Mutations in a minibinder against a glyoxalase-like domain protein

The target is a glyoxalase-like domain protein from Nitrososphaeria, and the sequence used may represent one domain of it. The binding site lies mainly on β-strands rich in aliphatic, methionine and aromatic side chains, with polar and charged residues among them and in the adjoining loop and helical segments.

Target sequence: MPTVQHFEIPADDVERAIKFYKGVFDWSTQKLSNPEDSSKDYWFFETKDENGNKGIGGGLMKRQAPEHSATNYITVPSVDDYASRIEEAGGKVIMPKTEIPDMGFIIVFLDTENNMFGLYEAIKK

Starting binder, 67 residues: SKLKNLKPIFANFGGILMAVWGDYFITLDQKEKTFIVRKKDKNKKYKEIKKFKKLKETLDYVKELLN

Folding the sequences together gives this model.
């Protein structure tokens, strides 16, 4: 059953964004280690409800261009199957199936309203 | 024709930066710490044509190819 399981937020000033989300929503971040090039830096948001249960988490990274905007990712059992369904329904796959090492596969698509989303298929084995 | 005026579309999943710009697809290879440029061929498959260590070099290269 497809659901949104991940969001990504680009930021012009990553430390400012970290302070904002921590201060307003009590979201915490964990930096992915990336020592050689700051354009490859990535932070994970952890979100929790009032009982401490894990909410939908996300990513934070430096904005690469003015067009780089927030994106939601819908988790699906198969990106190939859902890419076909998207195109039959009038959407458009704009980035091809791409392997994310140790995590699975993504595509990026536009819906019928030109909104950008990602699909994510997790490694099952 | 109008491909030279397109803006790159970016996505980033788990630190893996991706971009599409016309017929060119760029991905970050985190193991090798390089940006791989691929070009869509006649069979709608992407073939690697170039690698760069820095994002700016990569985008400049693709921009020149689109001109």
């Amino acid at each position: 059953m497809p659901t949104v399981q991940h969001f990504e937020i680009p930021a012009d000033d990553v430390e400012r964004a970290i302070k904002f989300y921590k201060g307003v929503f009590d979201w915490s971040t964990q930096k992915l280690s990336n020592p050689e090039d700051s354009s490859k830096d990535y932070w994970f948001f952890e979100t929790k409800d009032e009982n401490g249960n894990k909410g939908i988490g996300g990513g934070l990274m430096k904005r690469q261009a003015p067009e780089h905007s927030a994106t939601n990712y819908i988790t699906v059992p198969s990106v190939d199957d859902y890419a076909s369904r998207i195109e039959e329904a009038g959407g458009k796959v704009i980035m091809p199936k791409t392997e994310i090492p140790d995590m699975g596969f993504i595509i990026v698509f536009l819906d019928t309203e030109n909104n950008m989303f990602g699909l994510y298929e997790a490694i099952k084995k | 024709s109008k491909l030279k005026n397109l803006k790159p579309i970016f996505a980033n999943f788990g630190g893996i930066l991706m971009a599409v710009w016309g017929d060119y697809f760029i991905t970050l290879d985190q193991k090798e710490k390089t940006f791989i440029v691929r070009k869509k061929d006649k069979n709608k498959k992407y073939k690697e044509i170039k690698k760069f260590k820095k994002l700016k070099e990569t985008l400049d290269y693709v921009k020149e190819l689109l001109n």

In the starting complex, the binder's first strand places Phe13 among target His6, Tyr73, Ile100, Met103, Ile106 and Tyr120. Neighboring binder strands cover target Met95 and Pro96 and reach target Lys40. All structures here are computed, and every statement about binding is a prediction from a modeled interface, not a measurement. Each candidate is made from, and compared with, the best design so far, called the working design.

The first candidate carries Thr27→Val, and its predicted binding is far stronger than that of the starting design. Binder position 27, on the third strand, only grazes target Thr98 with either side chain. Elsewhere, binder Met18 gains contact with target Met95, while binder Lys7 and Ile9 lose their packing. These contacts do not readily explain the gain; valine may stabilize the binder's own sheet by replacing a hydroxyl with a methyl group. The mutation is carried forward.

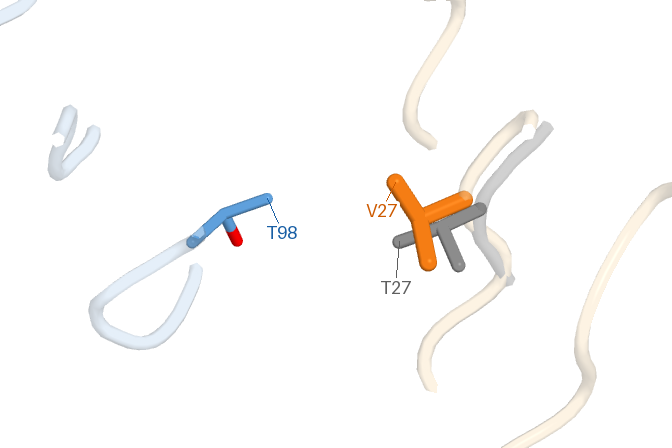
Thr27→Val beside target Thr98, with the old side chain in gray, the new one in orange and target residues in blue. These views use one predicted model apiece and draw its polar contacts as dashes; the text counts only contacts that most of the models share.

When Leu28→Lys is introduced, predicted affinity falls sharply. The leucine, on the binder's third strand, rests against target Lys40, whose long hydrocarbon stem can accommodate a nonpolar partner. Lysine instead brings a positive charge close to that residue, so repulsion is a likely cause. The backbone hydrogen bonds linking binder Lys33 and Lys53 to target Lys40 also disappear. Leu28 is retained.

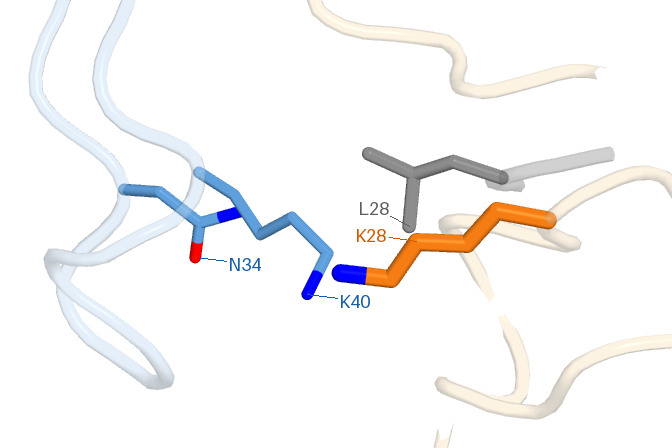
Leu28→Lys with target Asn34 and Lys40.

With Ile16→Val, modeled target engagement is comparable to that of the working design. Both side chains reach from the binder's second strand to target Ile100, suggesting that this hydrophobic contact can spare a carbon. The working design keeps isoleucine.

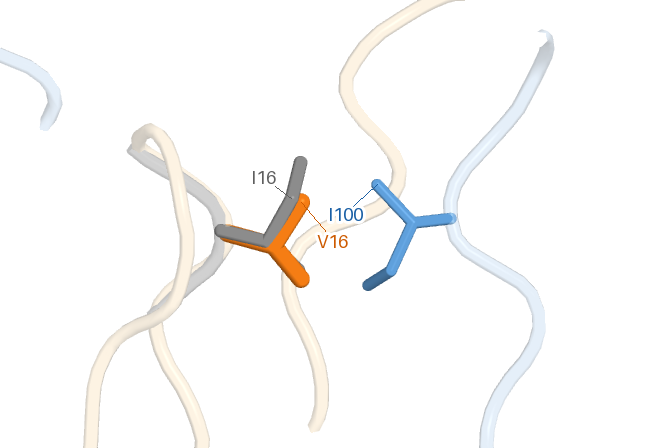
Ile16→Val next to target Ile100.

Lys53→Ile is expected to leave affinity essentially intact. This binder loop residue forms a backbone hydrogen bond with target Lys40 before and after the mutation. An interaction through the main chain plausibly explains why such different side chains serve equally well. The mutation is not adopted.

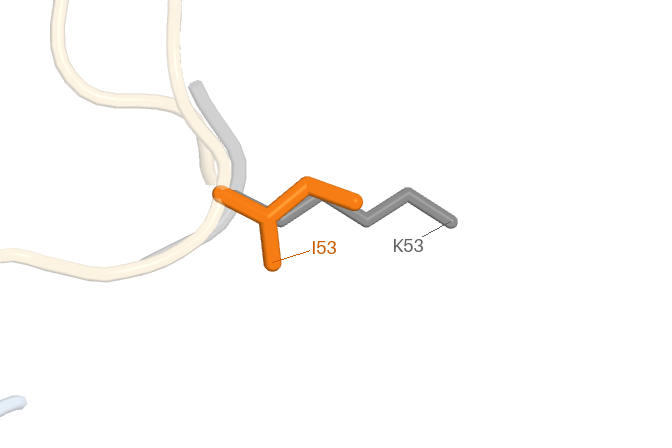
Lys53→Ile, with no target residue near enough to be drawn.

Upon Phe13→Met, the complex is predicted to form much less readily. Methionine still meets target His6, Tyr73, Ile100, Ile106 and Tyr120, and adds a backbone hydrogen bond to target Glu8, although contacts with target Ser39 and Lys40 are lost elsewhere. Having the same neighbors need not mean fitting them as well: a flexible chain probably fills this aromatic and aliphatic pocket less completely than a rigid ring. Phe13 stays.

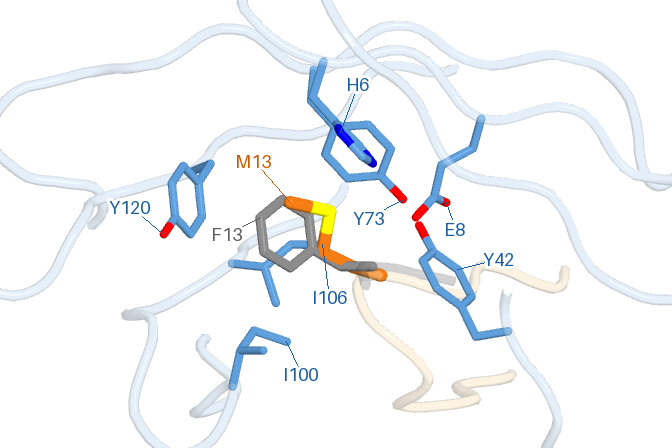
Phe13→Met among target His6, Glu8, Tyr42, Tyr73, Ile100, Ile106 and Tyr120.

The next candidate combines Asn12→Ile and Met18→Lys, and its predicted binding is far weaker than that of the working design. Binder Asn12, on the first strand, normally lies against target Tyr42 and Met61 and makes a backbone hydrogen bond to target Tyr73. Binder Met18, on the second strand, contacts target Met95 and Ile106. The candidate cannot be placed reliably, so its contacts are unknown. A charge on that nonpolar surface could be costly, but either mutation may be responsible, and neither is kept.

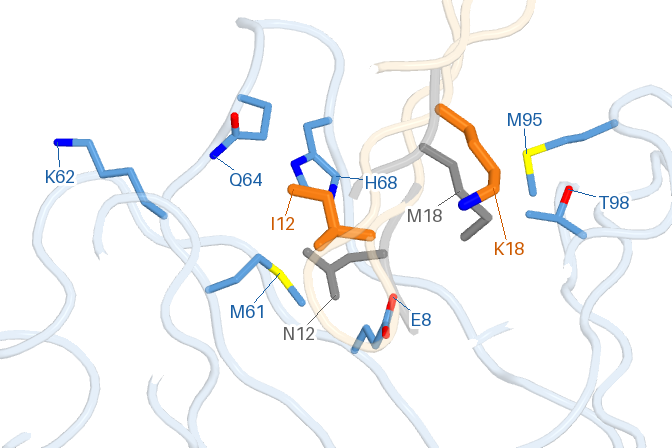
Asn12→Ile and Met18→Lys with target residues including Glu8, Met61, Gln64, Met95 and Thr98.

When Val20→Tyr is placed in the binder's second strand, computed affinity drops steeply. Valine touches target Met95, while tyrosine reaches both target Ile94 and Met95, and binder Leu55 loses contact with target Ser39. The added contact evidently does not help, perhaps because the ring is too bulky to let the surrounding sheet settle. Valine remains.

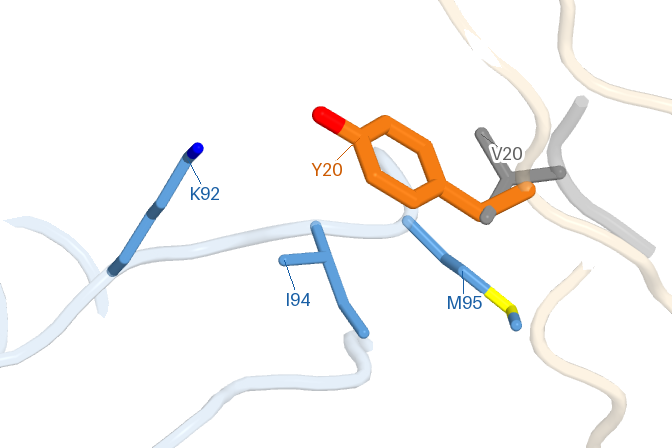
Val20→Tyr near target Lys92, Ile94 and Met95.

With Gly14→Ala and Leu17→Gln together, modeled engagement improves on the working design. In the loop after binder Phe13, alanine preserves the backbone hydrogen bonds to target Glu8 and Tyr42 and adds packing against target Phe44 and Met103. On the second strand, binder Leu17 only brushes target Gln64, and glutamine is similarly marginal near target Ser39, Lys40 and Gln64. The new methyl group may fill a small nonpolar gap, and glutamine may suit its polar surroundings, but their contributions are not separated. Both enter the working design.

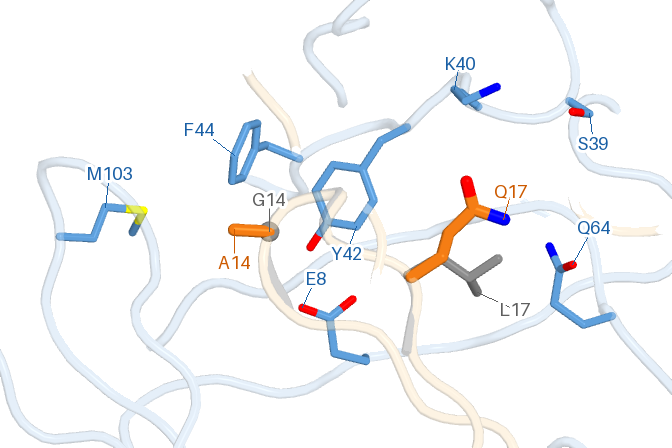
Gly14→Ala and Leu17→Gln with target Glu8, Ser39, Lys40, Tyr42, Phe44, Gln64 and Met103.

Upon Asn12→Ile and the reversion Ala14→Gly, predicted complex formation is far less favorable. No dependable binding arrangement emerges. The reversion removes the methyl group facing target Phe44 and Met103, while isoleucine replaces the small amide beside target Tyr42 and Met61. Earlier designs adopt a defined pose with Gly14, and both candidates containing Ile12 lack one, so suspicion falls on isoleucine, although it is not tested alone. Both mutations are discarded.

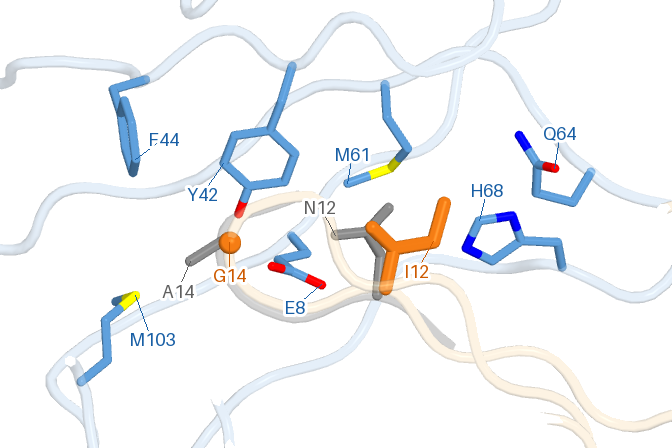
Asn12→Ile and Ala14→Gly with target residues including Glu8, Tyr42, Phe44, Met61 and Met103.

The Gln17→Tyr candidate is predicted to bind far more weakly than the working design. Tyrosine presses against target Lys40 and Gln64, which glutamine only skims, and the backbone hydrogen bond between binder Asn12 and target Tyr73 is lost. Other contacts are gained, so the contacts alone do not account for the decline. The large ring may shift how the binder sits. Gln17 is kept.

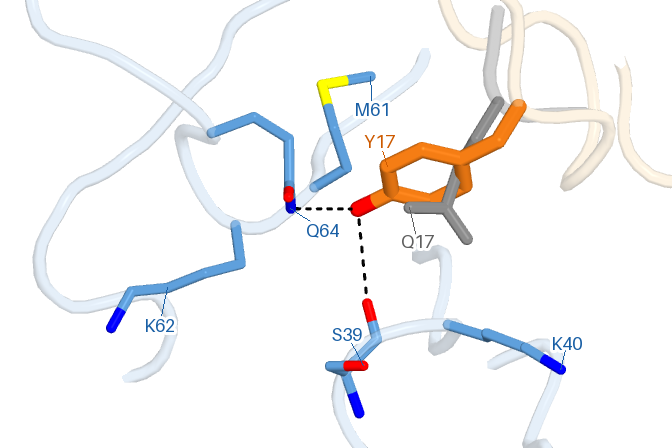
Gln17→Tyr near target Ser39, Lys40, Met61, Lys62 and Gln64.

When Lys7→His and Val27→Glu are introduced together, predicted affinity falls by a wide margin. Histidine, in a binder loop, sits more firmly against target Glu67 than lysine does, while binder position 27 still hardly reaches target Thr98. Amid other rearrangements, binder Ala14 loses its hydrogen bond to target Glu8 and its contact with target Phe44. A penalty for glutamate would agree with the earlier preference for valine over polar threonine, but the paired change cannot establish this. Neither mutation is retained.

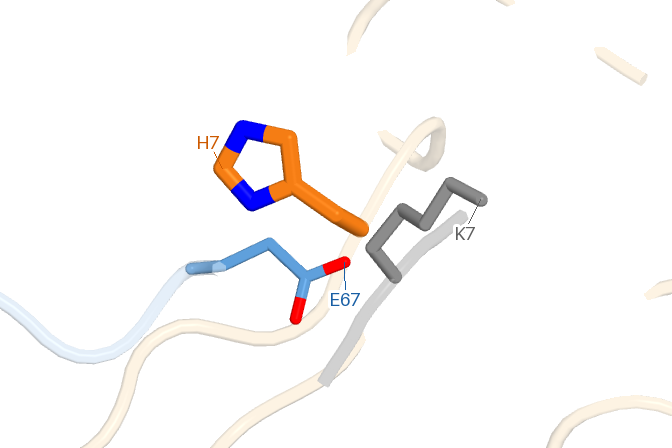
Lys7→His beside target Glu67.

The combined effect of Lys7→Arg and Lys53→Trp is reduced engagement in the model. Arginine has no persistent target partner, whereas binder Lys7 lightly touches target Glu67. Tryptophan keeps only a glancing contact with target Lys40 and gives up the backbone hydrogen bond that lysine and isoleucine both support, possibly because its bulk moves the loop. New contacts from binder Gln17 and Leu55 do not make up the difference, and the pair is set aside.

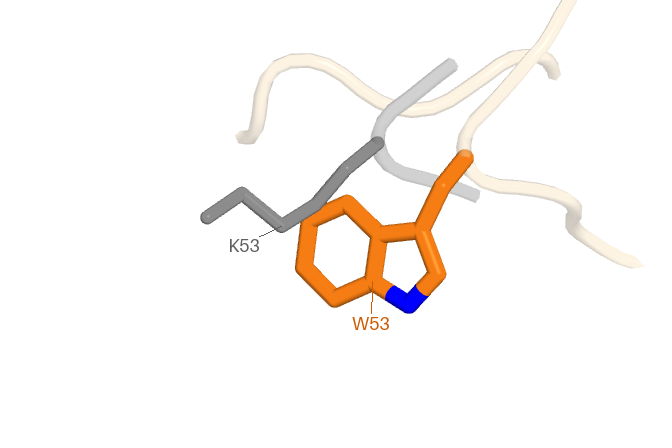
Lys53→Trp, with no target residue within drawing distance.

Phe25→Arg with Leu55→Met is expected to lower affinity greatly. Binder Phe25, on the third strand, covers target Met95 and Pro96, whereas Leu55, in the binder's helix, scarcely meets target Gln64. The candidate has no reliable placement on the target. Exchanging a ring for a charged group on a hydrophobic patch seems the likelier cause, but this remains an inference. The working design is unchanged.

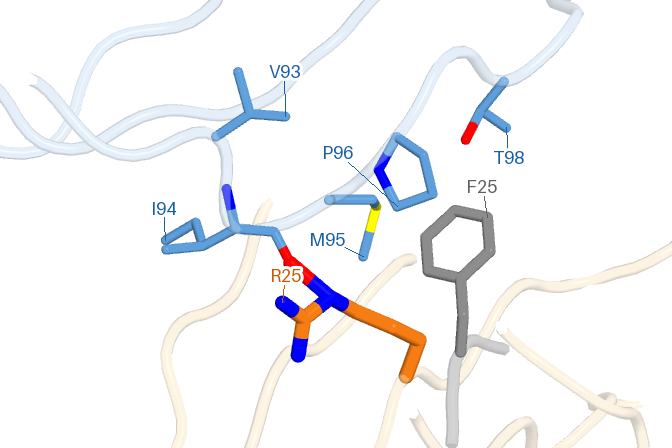
Phe25→Arg with target Val93, Ile94, Met95, Pro96 and Thr98.

Upon Ile9→Tyr, the complex is predicted to form more readily. Isoleucine, on the binder's first strand, contacts target Ile94; tyrosine keeps that contact and extends to target Leu110 and Met116. The longer aromatic side chain appears to cover nonpolar surface that isoleucine leaves open. Nearby, binder Pro8 and Phe10 gain contact with target Glu67, and binder Ala11 gains a backbone hydrogen bond to target Gln64, although backbone bonds from binder Asn12 to target Tyr73 and from binder Ala14 to target Glu8 are lost. Tyr9 is carried forward.

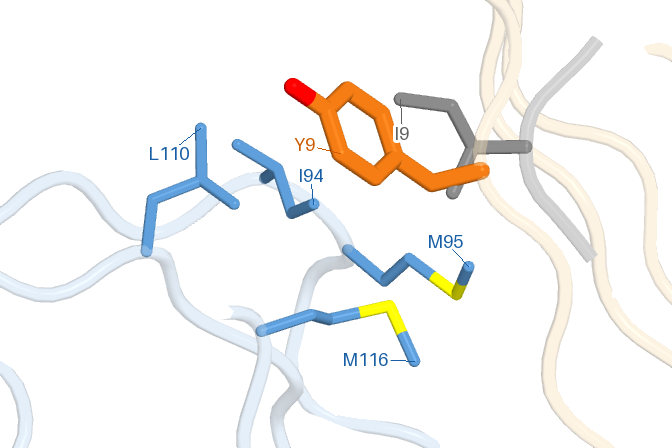
Ile9→Tyr with target Ile94, Met95, Leu110 and Met116.

The Tyr46→Asn candidate has weaker predicted binding than the working design. Tyrosine, on the binder's fifth strand, lies against target Pro96, which the shorter asparagine hardly reaches. Aromatic rings often pair well with proline, so losing this contact is a plausible cause, though packing and hydrogen bonds also shift along the binder's first strand. Tyr46 stays.

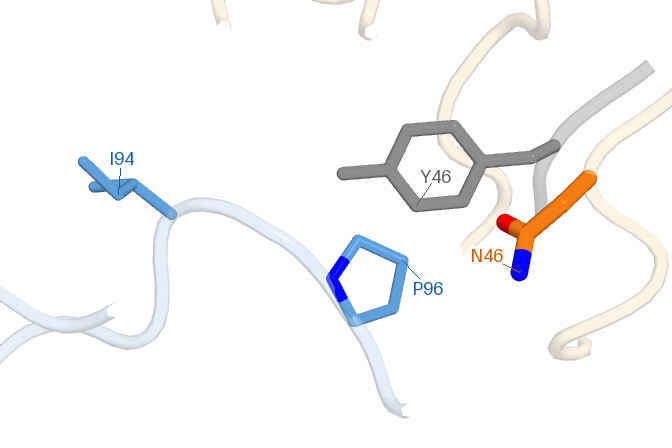
Tyr46→Asn near target Ile94 and Pro96.

When Tyr46→Phe is introduced, computed affinity holds about level. Phenylalanine preserves the contact with target Pro96. Taken with the asparagine result, this suggests that the ring matters and the hydroxyl adds little. The working design keeps tyrosine.

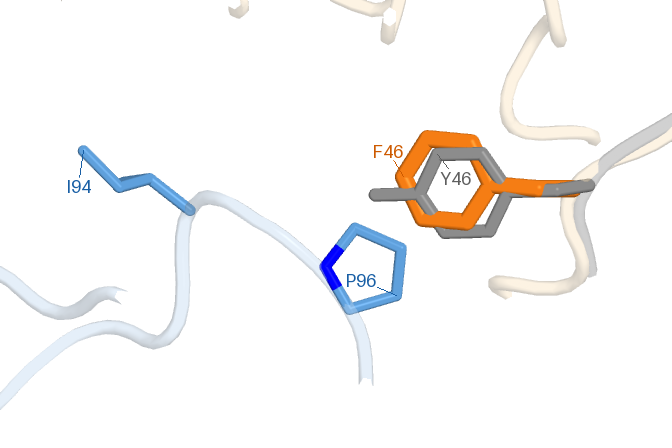
Tyr46→Phe near target Ile94 and Pro96.

With Ala11→Asp and Phe13→Ile, modeled engagement is greatly reduced. In the working design, binder Ala11 sits against target Met95 and makes a backbone hydrogen bond to target Gln64, while binder Phe13 occupies its pocket. The candidate yields no trustworthy pose. Aspartate may bury a charge, and isoleucine may leave the pocket underfilled, but the individual costs are unknown. Both mutations are dropped.

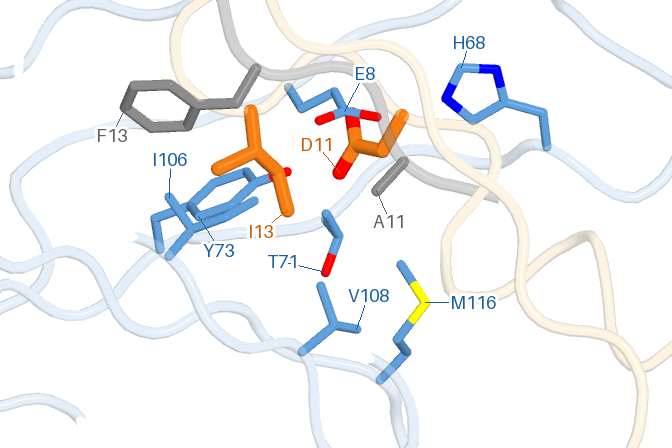
Phe13→Ile and Ala11→Asp laid onto the earlier design's pose, with target Glu8, His68, Thr71, Tyr73, Ile106, Val108 and Met116.

Met18→Tyr is expected to lower affinity sharply. Tyrosine retains methionine's contacts with target Met95, Thr98 and Ile106 and adds target Ile100. However, the backbone hydrogen bond to target Gln64 disappears, and binder Ile16 loses contact with target Pro101. A flexible, unbranched side chain probably conforms to this space better than a rigid ring. Met18 is retained.

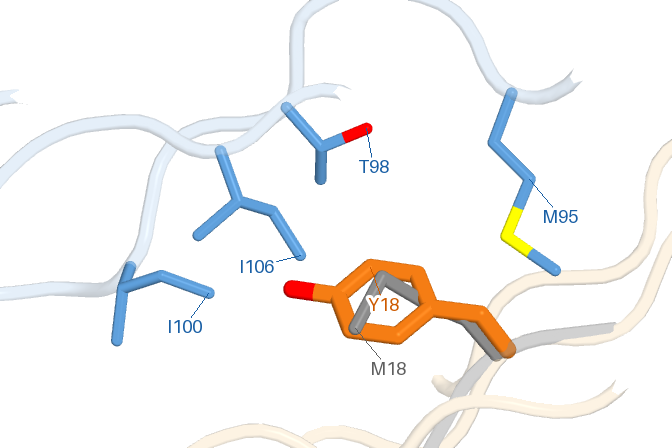
Met18→Tyr among target Met95, Thr98, Ile100 and Ile106.

Upon Phe10→Asn and Val20→Trp, the complex is predicted to form far less readily. Binder Phe10 normally spans target Ala65, Glu67 and His68, and binder Val20 meets target Ile94 and Met95. The candidate's position is too uncertain to assign new contacts. Asparagine offers less surface to the target loop, and tryptophan may crowd binder position 20 as tyrosine appears to, so either could contribute. Neither is adopted.

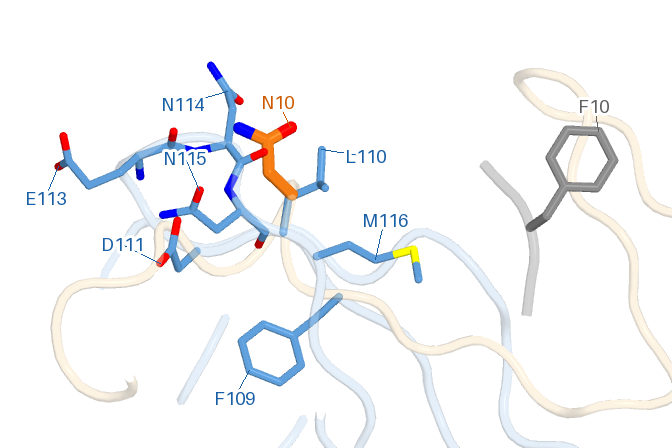
Phe10→Asn laid onto the earlier design's pose, with target residues including Phe109, Leu110, Asp111 and Met116.

The best design overall carries Ile9→Tyr, Gly14→Ala, Leu17→Gln and Thr27→Val. Its predicted binding is far stronger than that of the starting binder, and its interface is modeled with confidence.

Final binder: SKLKNLKPYFANFAGIQMAVWGDYFIVLDQKEKTFIVRKKDKNKKYKEIKKFKKLKETLDYVKELLN

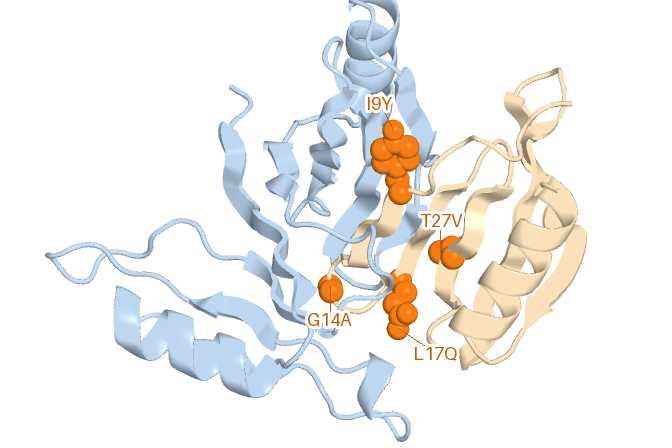
The whole final complex, with the target in pale blue, the binder in pale orange and side chains that differ from the start as orange spheres.

The predictions favor a binder whose strands cover this target's hydrophobic surface with closely sized side chains. On the binder's first strand, they favor phenylalanine at position 13 in the pocket around target Tyr73, Ile106 and Tyr120, and tyrosine at position 9 across target Ile94, Leu110 and Met116. Beside these, the binder does best with flexible methionine at 18, compact valine at 20, isoleucine or valine at 16, an aromatic ring at 46 against target Pro96, and uncharged leucine at 28 against target Lys40. Valine is preferred at binder position 27 despite minimal target contact. Evidence from paired mutations also supports binder Ala14 with Gln17, and retaining binder Phe10, Ala11, Asn12 and Phe25.

The predictions disfavor replacing the ring of binder Phe13, placing a positive charge at binder position 28, and adding large rings at binder positions 17, 18 or 20, even when those rings touch more of the target. With less certainty, they also disfavor charged side chains at binder positions 11, 18, 25 and 27, around the largely nonpolar stretch from target Met95 to Thr98.